Nanobody recognition of a DUF1064 domain-containing protein

A glutamate marked one end of the binding site, a charged residue on a helical face otherwise rich in alanine and leucine. This helix and a neighbouring strand belonged to the target, a DUF1064 domain-containing protein from Gammaproteobacteria.

Target sequence: MNKTEEAYAAHLTLQLAAGAIAWFRFESVKLKLAEKTHLTIDFFVMTAAGDLEAHEVKGFWEEDARVKVKVAAAMYPFRFLAVQRAPGGGWKTEVFS

Starting nanobody: DVQLVESGGGLVQPGGSLRLSCAASGFTFITNVLGWFRQAPGKEREFIGAIDLRGGDEFYAVSEKGRFTISRDNSKNTLYLQMNSLRPEDTAVYYCAAFLYDSKWGVNYQYWGQGTLVTVSS

The predicted pose of the binder on its target:
């Protein structure tokens, strides 16, 4: 877990404490996108409402990572979010689904 | 082993102020979030606010009231709850809780203090 991912884990833990999410897991789910092509989800999250979301930390993205997230969002029924550390603090989100 | 010790509770008159402390120890996990909760008699436990002790990010449930403020000592694992303009409705047991994430096992752990009673009455 790099420093940006550690910061996001802390952010999700604050949301867990507040009851906004029910749980999360780091790098515990790998999605098959094609033969020999996979995406390991950075953070797999369940909201308090019971919805499943894939949160992908954008700060170290290469262009091929963005393509994989777009493909995954078209193939799998849960919500895909890219998250990025905002200038001055906080987090920016981009929805792919 | 994680330990949480609340202090600073007691009897206070309406309109008064009180500062609660939570001393936390035994953290070996990547994420160290501390929060304040309260439970009035006959009611469910209510979230007040929490802070990430490493990064300083904060999250409040009742920030709209403007009466309660969470702060911390940057040199310690100590969380404070400053309560101003107290009302009889604030009478409750106040709990400190730790929310820890262990990425090695993919598990969240919750630890709770014993609570400190705050009574707001004339």
């Amino acid at each position: 877990m790099n420093k940006t991912e550690e910061a996001y884990a802390a952010h999700l833990t604050l949301q867990l404490a507040a009851g906004a999410i029910a749980w999360f897991r780091f790098e515990s789910v790998k999605l098959k996108l094609a033969e020999k092509t996979h995406l390991t989800i950075d953070f797999f999250v369940m909201t308090a409402a019971g919805d499943l979301e894939a949160h992908e930390v954008k700060g170290f993205w290469e262009e091929d990572a963005r393509v994989k997230v777009k493909v995954a969002a078209a193939m799998y029924p849960f919500r895909f979010l890219a998250v990025q550390r905002a200038p001055g603090g906080g987090w920016k989100t981009e929805v792919f689904s | 082993d994680v330990q949480l010790v609340e202090s600073g509770g007691g009897l206070v008159q309406p309109g008064g102020s009180l500062r609660l402390s939570c001393a936390a120890s035994g953290f070996t996990f990547i994420t160290n979030v501390l929060g304040w909760f309260r439970q009035a008699p006959g009611k469910e436990r209510e979230f007040i606010g929490a802070i990430d002790l490493r990064g300083g990010d904060e999250f409040y449930a009742v920030s709209e009231k403007g009466r309660f403020t969470i702060s911390r000592d940057n040199s310690k694992n100590t969380l404070y709850l400053q309560m101003n303009s107290l009302r009889p409705e604030d009478t409750a047991v106040y709990y400190c809780a730790a929310f820890l994430y262990d990425s090695k096992w993919g598990v969240n752990y919750q630890y709770w203090g014993q609570g400190t009673l705050v009574t707001v009455s004339s």

All structures and effects on binding were computed rather than measured, reflecting how a predictive model judged each interface. Numbering runs sequentially along each chain, without an antibody scheme, and every mutation was in the binder. The parent sequence means the best design at the time, initially the starting nanobody.

Trial 1. Y101H+N108L changed two CDR3 residues. Y101 had rested against target F24 and F26, hydrogen bonding to the latter's backbone, while N108 had touched target L16 and F24. Relative to the parent sequence, predicted binding deteriorated. No reliable pose emerged; histidine may have covered the aromatic patch less well, but the two effects could not be separated.

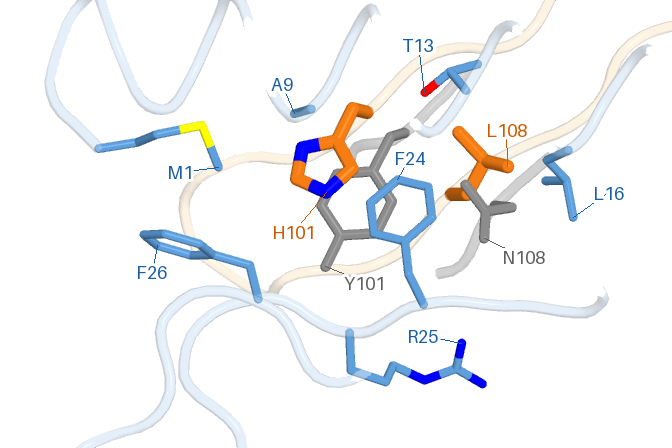
Y101H+N108L near target L16, F24 and F26, with old side chains gray, new ones orange and target residues blue. The close-ups each come from a single predicted structure, whose polar contacts are dashed; only those that persist from model to model count as bonds in the text.

Trial 2. D52E+R54L altered CDR2, where D52 had grazed target A10 and L14 and R54 had formed a salt bridge with target E6. Modelled binding went down, and the complex could not be placed with confidence. Leucine cannot pair with a glutamate's charge, although the longer acid at position 52 may also have contributed.

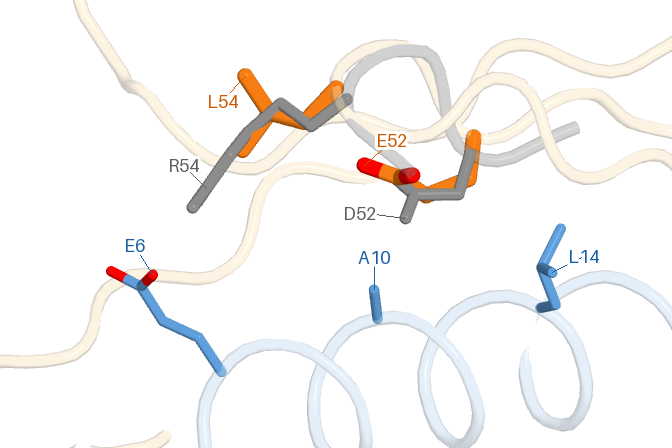
D52E+R54L beside target E6, A10 and L14.

Trial 3. D57E+G106N replaced a CDR2 aspartate that had brushed target L14 and R85, and a CDR3 glycine whose backbone had hydrogen bonded to target R25. The pair appeared to boost predicted binding and was carried forward. E57 lay against target H11 and L14, hydrogen bonding to H11. N106 kept the backbone bond, packed against target R25 and hydrogen bonded to target S28. Binder Y101 meanwhile traded target F26 for T13 and L16. Greater polar reach probably helped, though neither mutation could be credited alone.

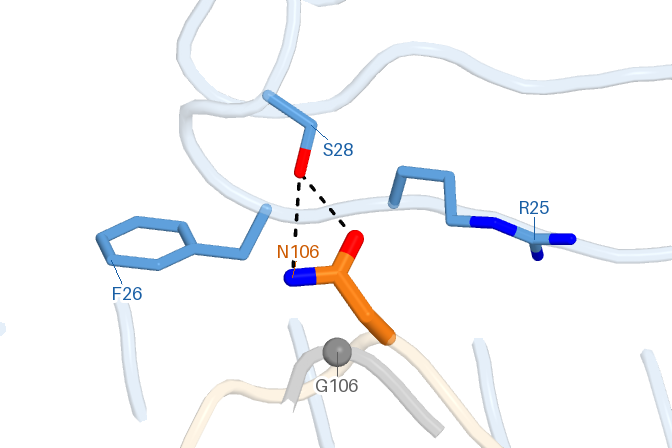
G106N beside target R25, F26 and S28.

Trial 4. D52T changed a CDR2 aspartate that now rested on target A10. Expected affinity diminished sharply versus the parent sequence. The model found no dependable arrangement, perhaps because a branched, neutral side chain fitted poorly so near the helix.

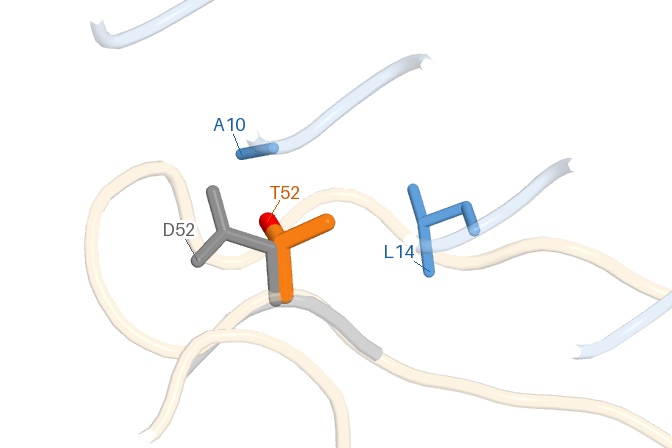
D52T laid onto the earlier design's pose, with target A10 and L14.

Trial 5. A50V enlarged a CDR2 residue that had only skimmed target L14 and A17. Computed binding fell below that of the parent sequence. V50 reached target L14, but binder F47, D52 and E57 lost their packing against target A17, A10 and H11, respectively. The added bulk may have wedged its neighbours away.

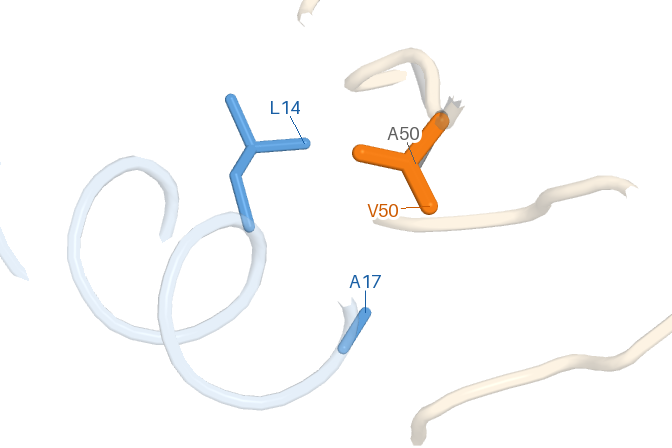
A50V beside target L14 and A17.

Trial 6. V33N+N106Y replaced the CDR1 valine lying on target T13 and L14, and the CDR3 asparagine bonded to target R25 and S28. Predicted binding went down steeply, leaving no credible pose. A polar amide against leucine was a plausible liability, but the tyrosine's share was unknown.

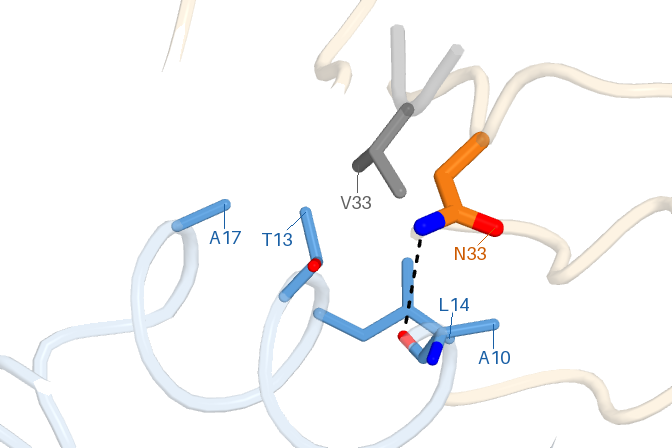
V33N facing target A10, T13, L14 and A17.

Trial 7. R54Y+Y101N exchanged the arginine paired with target E6 and the tyrosine covering target T13, L16 and F24. In the model, the pair appeared to compromise binding severely. The geometry was unresolved; losing the charge pair, the aromatic cover or both could have been responsible.

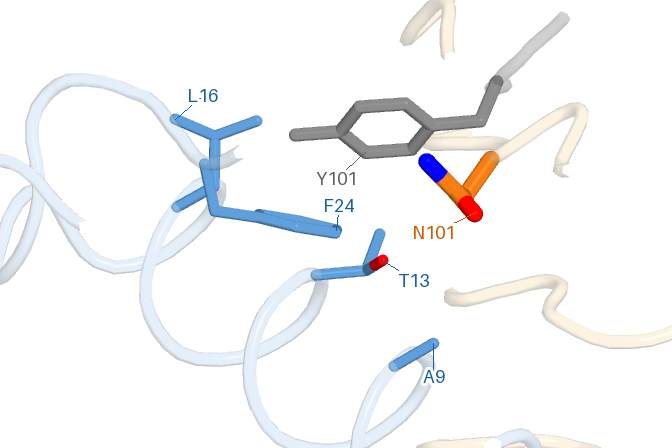
Y101N near target A9, T13, L16 and F24.

Trial 8. N106W put tryptophan in place of the CDR3 asparagine that engaged target R25 and S28. Predicted affinity was about the same, and the parent sequence was kept. W106 settled against target M1 and F26, while binder Y101 regained its bond to the target F26 backbone. New contacts apparently offset the lost ones.

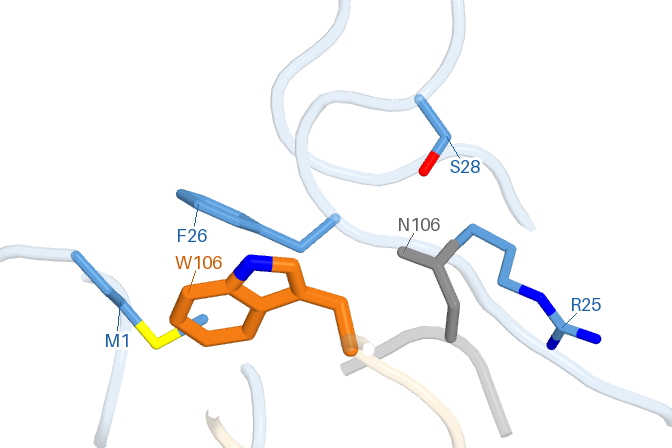
N106W among target M1, R25, F26 and S28.

Trial 9. F99L+N108R altered the CDR3 residues touching target A17 and L16, respectively. Relative to the parent sequence, modelled binding deteriorated greatly, with no trustworthy pose. A smaller residue at 99 may have left a gap, and arginine may have brought charge onto a nonpolar patch.

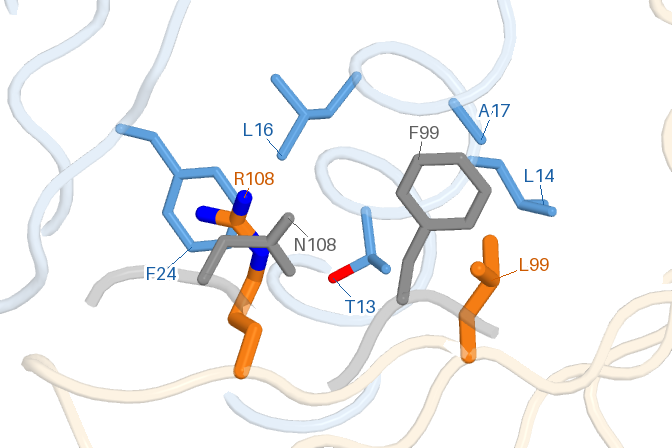
F99L+N108R near target L16, A17 and F24.

Trial 10. V33M lengthened the CDR1 side chain seated on target T13 and L14. Computed binding dropped sharply, and the nanobody's placement became uncertain. Since methionine is also hydrophobic, the position probably needed valine's compact, branched shape, which the earlier asparagine likewise did not match.

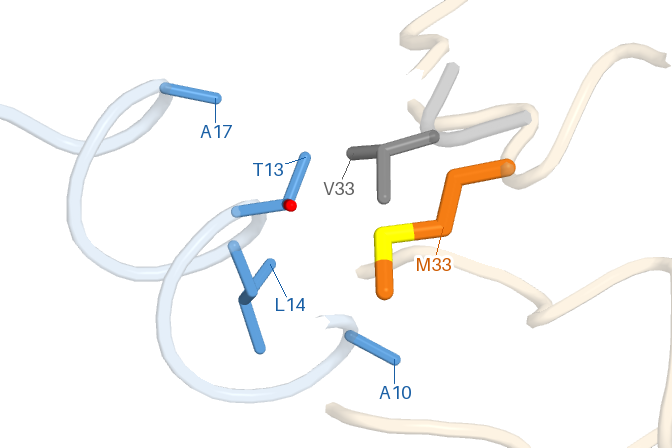
V33M facing target A10, T13, L14 and A17.

Trial 11. N108V replaced the CDR3 amide lying against target L16. The mutation appeared to strengthen predicted binding and joined the parent sequence. V108 touched both target L16 and F24, and binder F99, Y101 and N106 gained packing against target L16, A9 and F26, respectively, although a few other contacts lapsed. A small hydrophobic group likely suited this patch; leucine and arginine had been tried here only alongside other mutations.

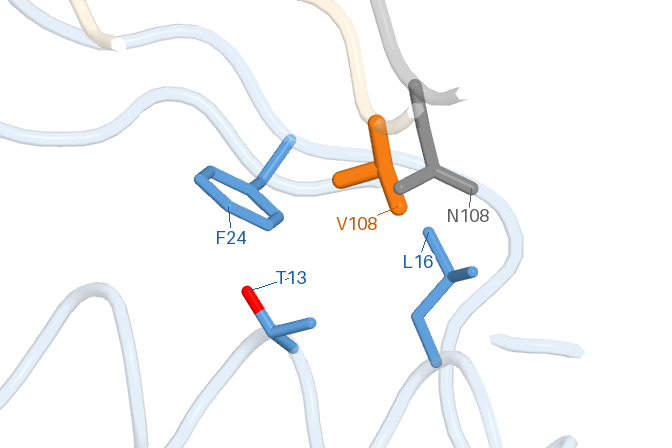
N108V beside target T13, L16 and F24.

Trial 12. G55D added an acid at a CDR2 position with no lasting target contact. Expected affinity was greatly diminished. D55 formed a salt bridge with target R85, so the contacts did not explain the result. The loop may have depended on glycine's backbone freedom.

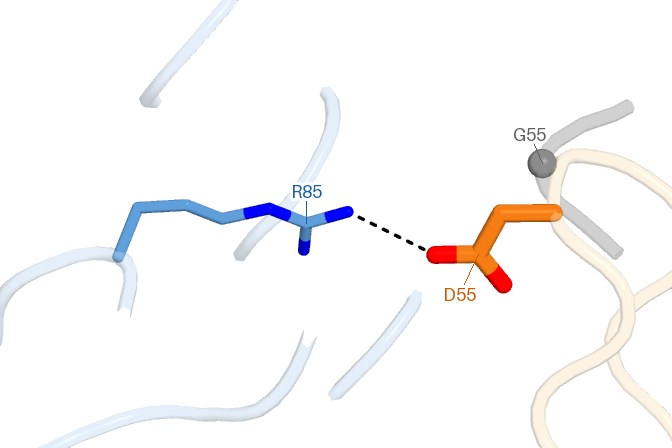
G55D with target R85.

Trial 13. E57T+F99N changed the glutamate that bonded to target H11 and touched L14, and the phenylalanine spanning target L16 and A17. Predicted binding deteriorated severely, and no convincing complex emerged. Threonine was perhaps too short to reach the histidine, and asparagine too polar for the helix.

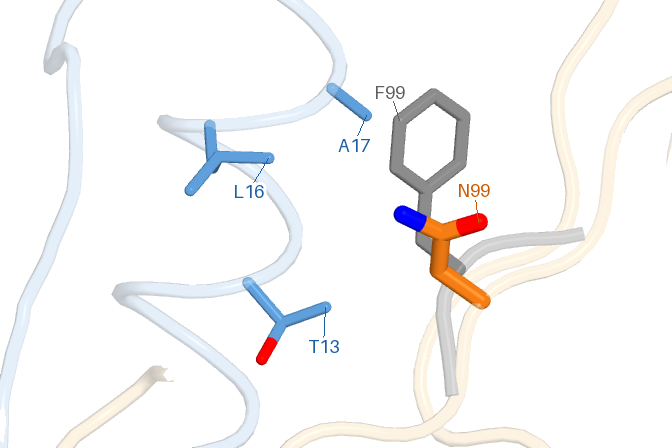
F99N laid onto the earlier design's pose, with target T13, L16 and A17.

Trial 14. F99D+Q110R placed charges in CDR3, where F99 had covered target L16 and A17 and Q110 had scarcely reached L16. Modelled binding went far down, without a settled pose. Burying a carboxylate against nonpolar residues was the likelier cost, although the arginine was not tested separately.

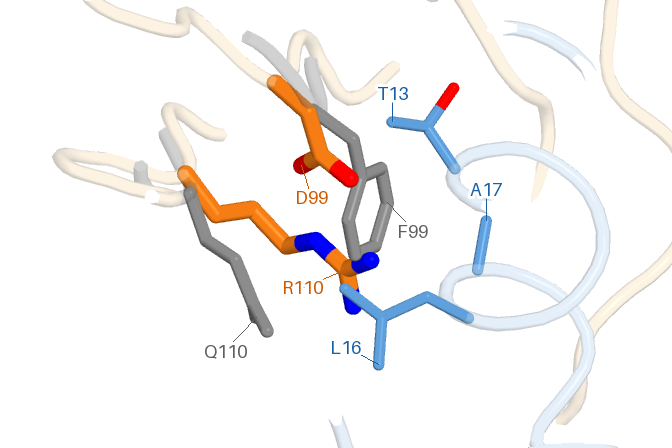
F99D+Q110R near target T13, L16 and A17.

Trial 15. T31Y enlarged the CDR1 threonine nestled against target A10 and T13. By prediction, the mutation appeared to compromise binding. Y31 held no persistent contact with the target, suggesting that the ring could not fit where threonine had.

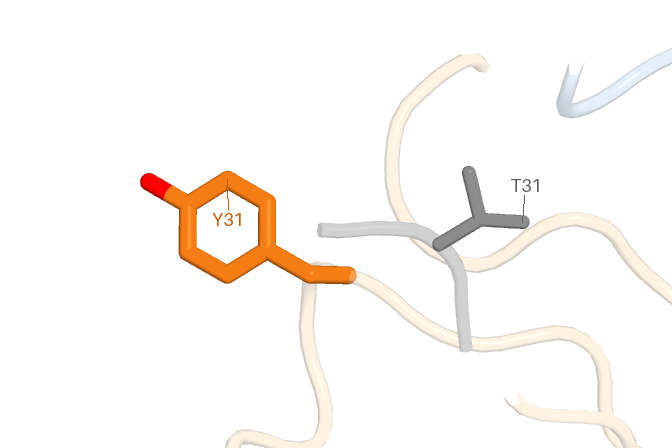
T31Y, with the old binder laid onto the new pose and no target residue close enough to draw.

Trial 16. F59Y+F99W enlarged two aromatics, F59 of CDR2 on target A18 and F99 of CDR3 on target L16 and A17. Computed affinity diminished versus the parent sequence. Both kept their partners, while Y59 added target L14 and W99 added target T13. Contacts alone thus gave no explanation, though crowding or buried polar atoms were possible causes.

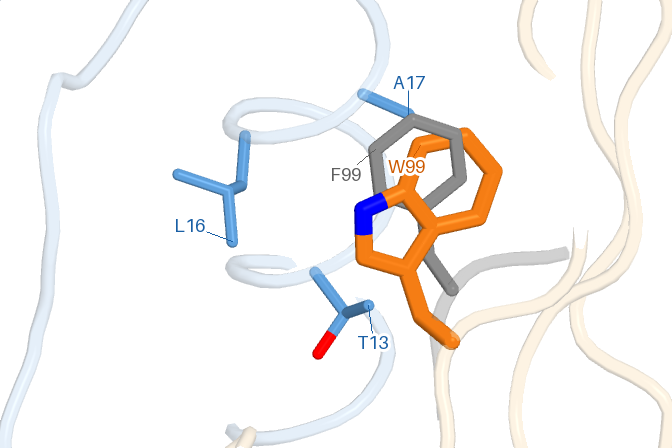
F99W beside target T13, L16 and A17.

The best design came from trial 11 and carried D57E+G106N+N108V. It had a confidently modelled interface and was predicted to bind far better than the starting nanobody.

Final sequence: DVQLVESGGGLVQPGGSLRLSCAASGFTFITNVLGWFRQAPGKEREFIGAIDLRGGEEFYAVSEKGRFTISRDNSKNTLYLQMNSLRPEDTAVYYCAAFLYDSKWNVVYQYWGQGTLVTVSS

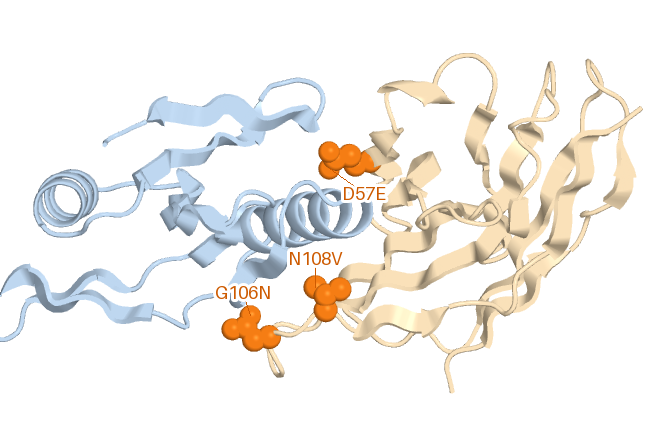
The final complex, with the target pale blue, the binder pale orange and the side chains that differ from the start as orange spheres.

The predictions favored a close, largely nonpolar fit along the target helix. Compact binder T31 and V33 covered target A10, T13 and L14, while binder F47, F59 and F99 covered target L16 through A18. Binder Y101 and a small hydrophobic V108 extended this cover to target F24. Polar partners lined the rim, with binder R54 at target E6 and binder E57 at target H11. Binder position 106 accepted either a hydrogen-bonding asparagine or a packing tryptophan. The preferences at binder 54, 57, 59, 99 and 101 were less certain because they rested on paired mutations, and F47 was never varied.

The predictions disfavored extra bulk at binder 31, 33 and 50, threonine at 52, aspartate at 55, and every combination that replaced F99, Y101 or R54. Against this target, matching size and polarity appeared to matter more than simply adding contacts.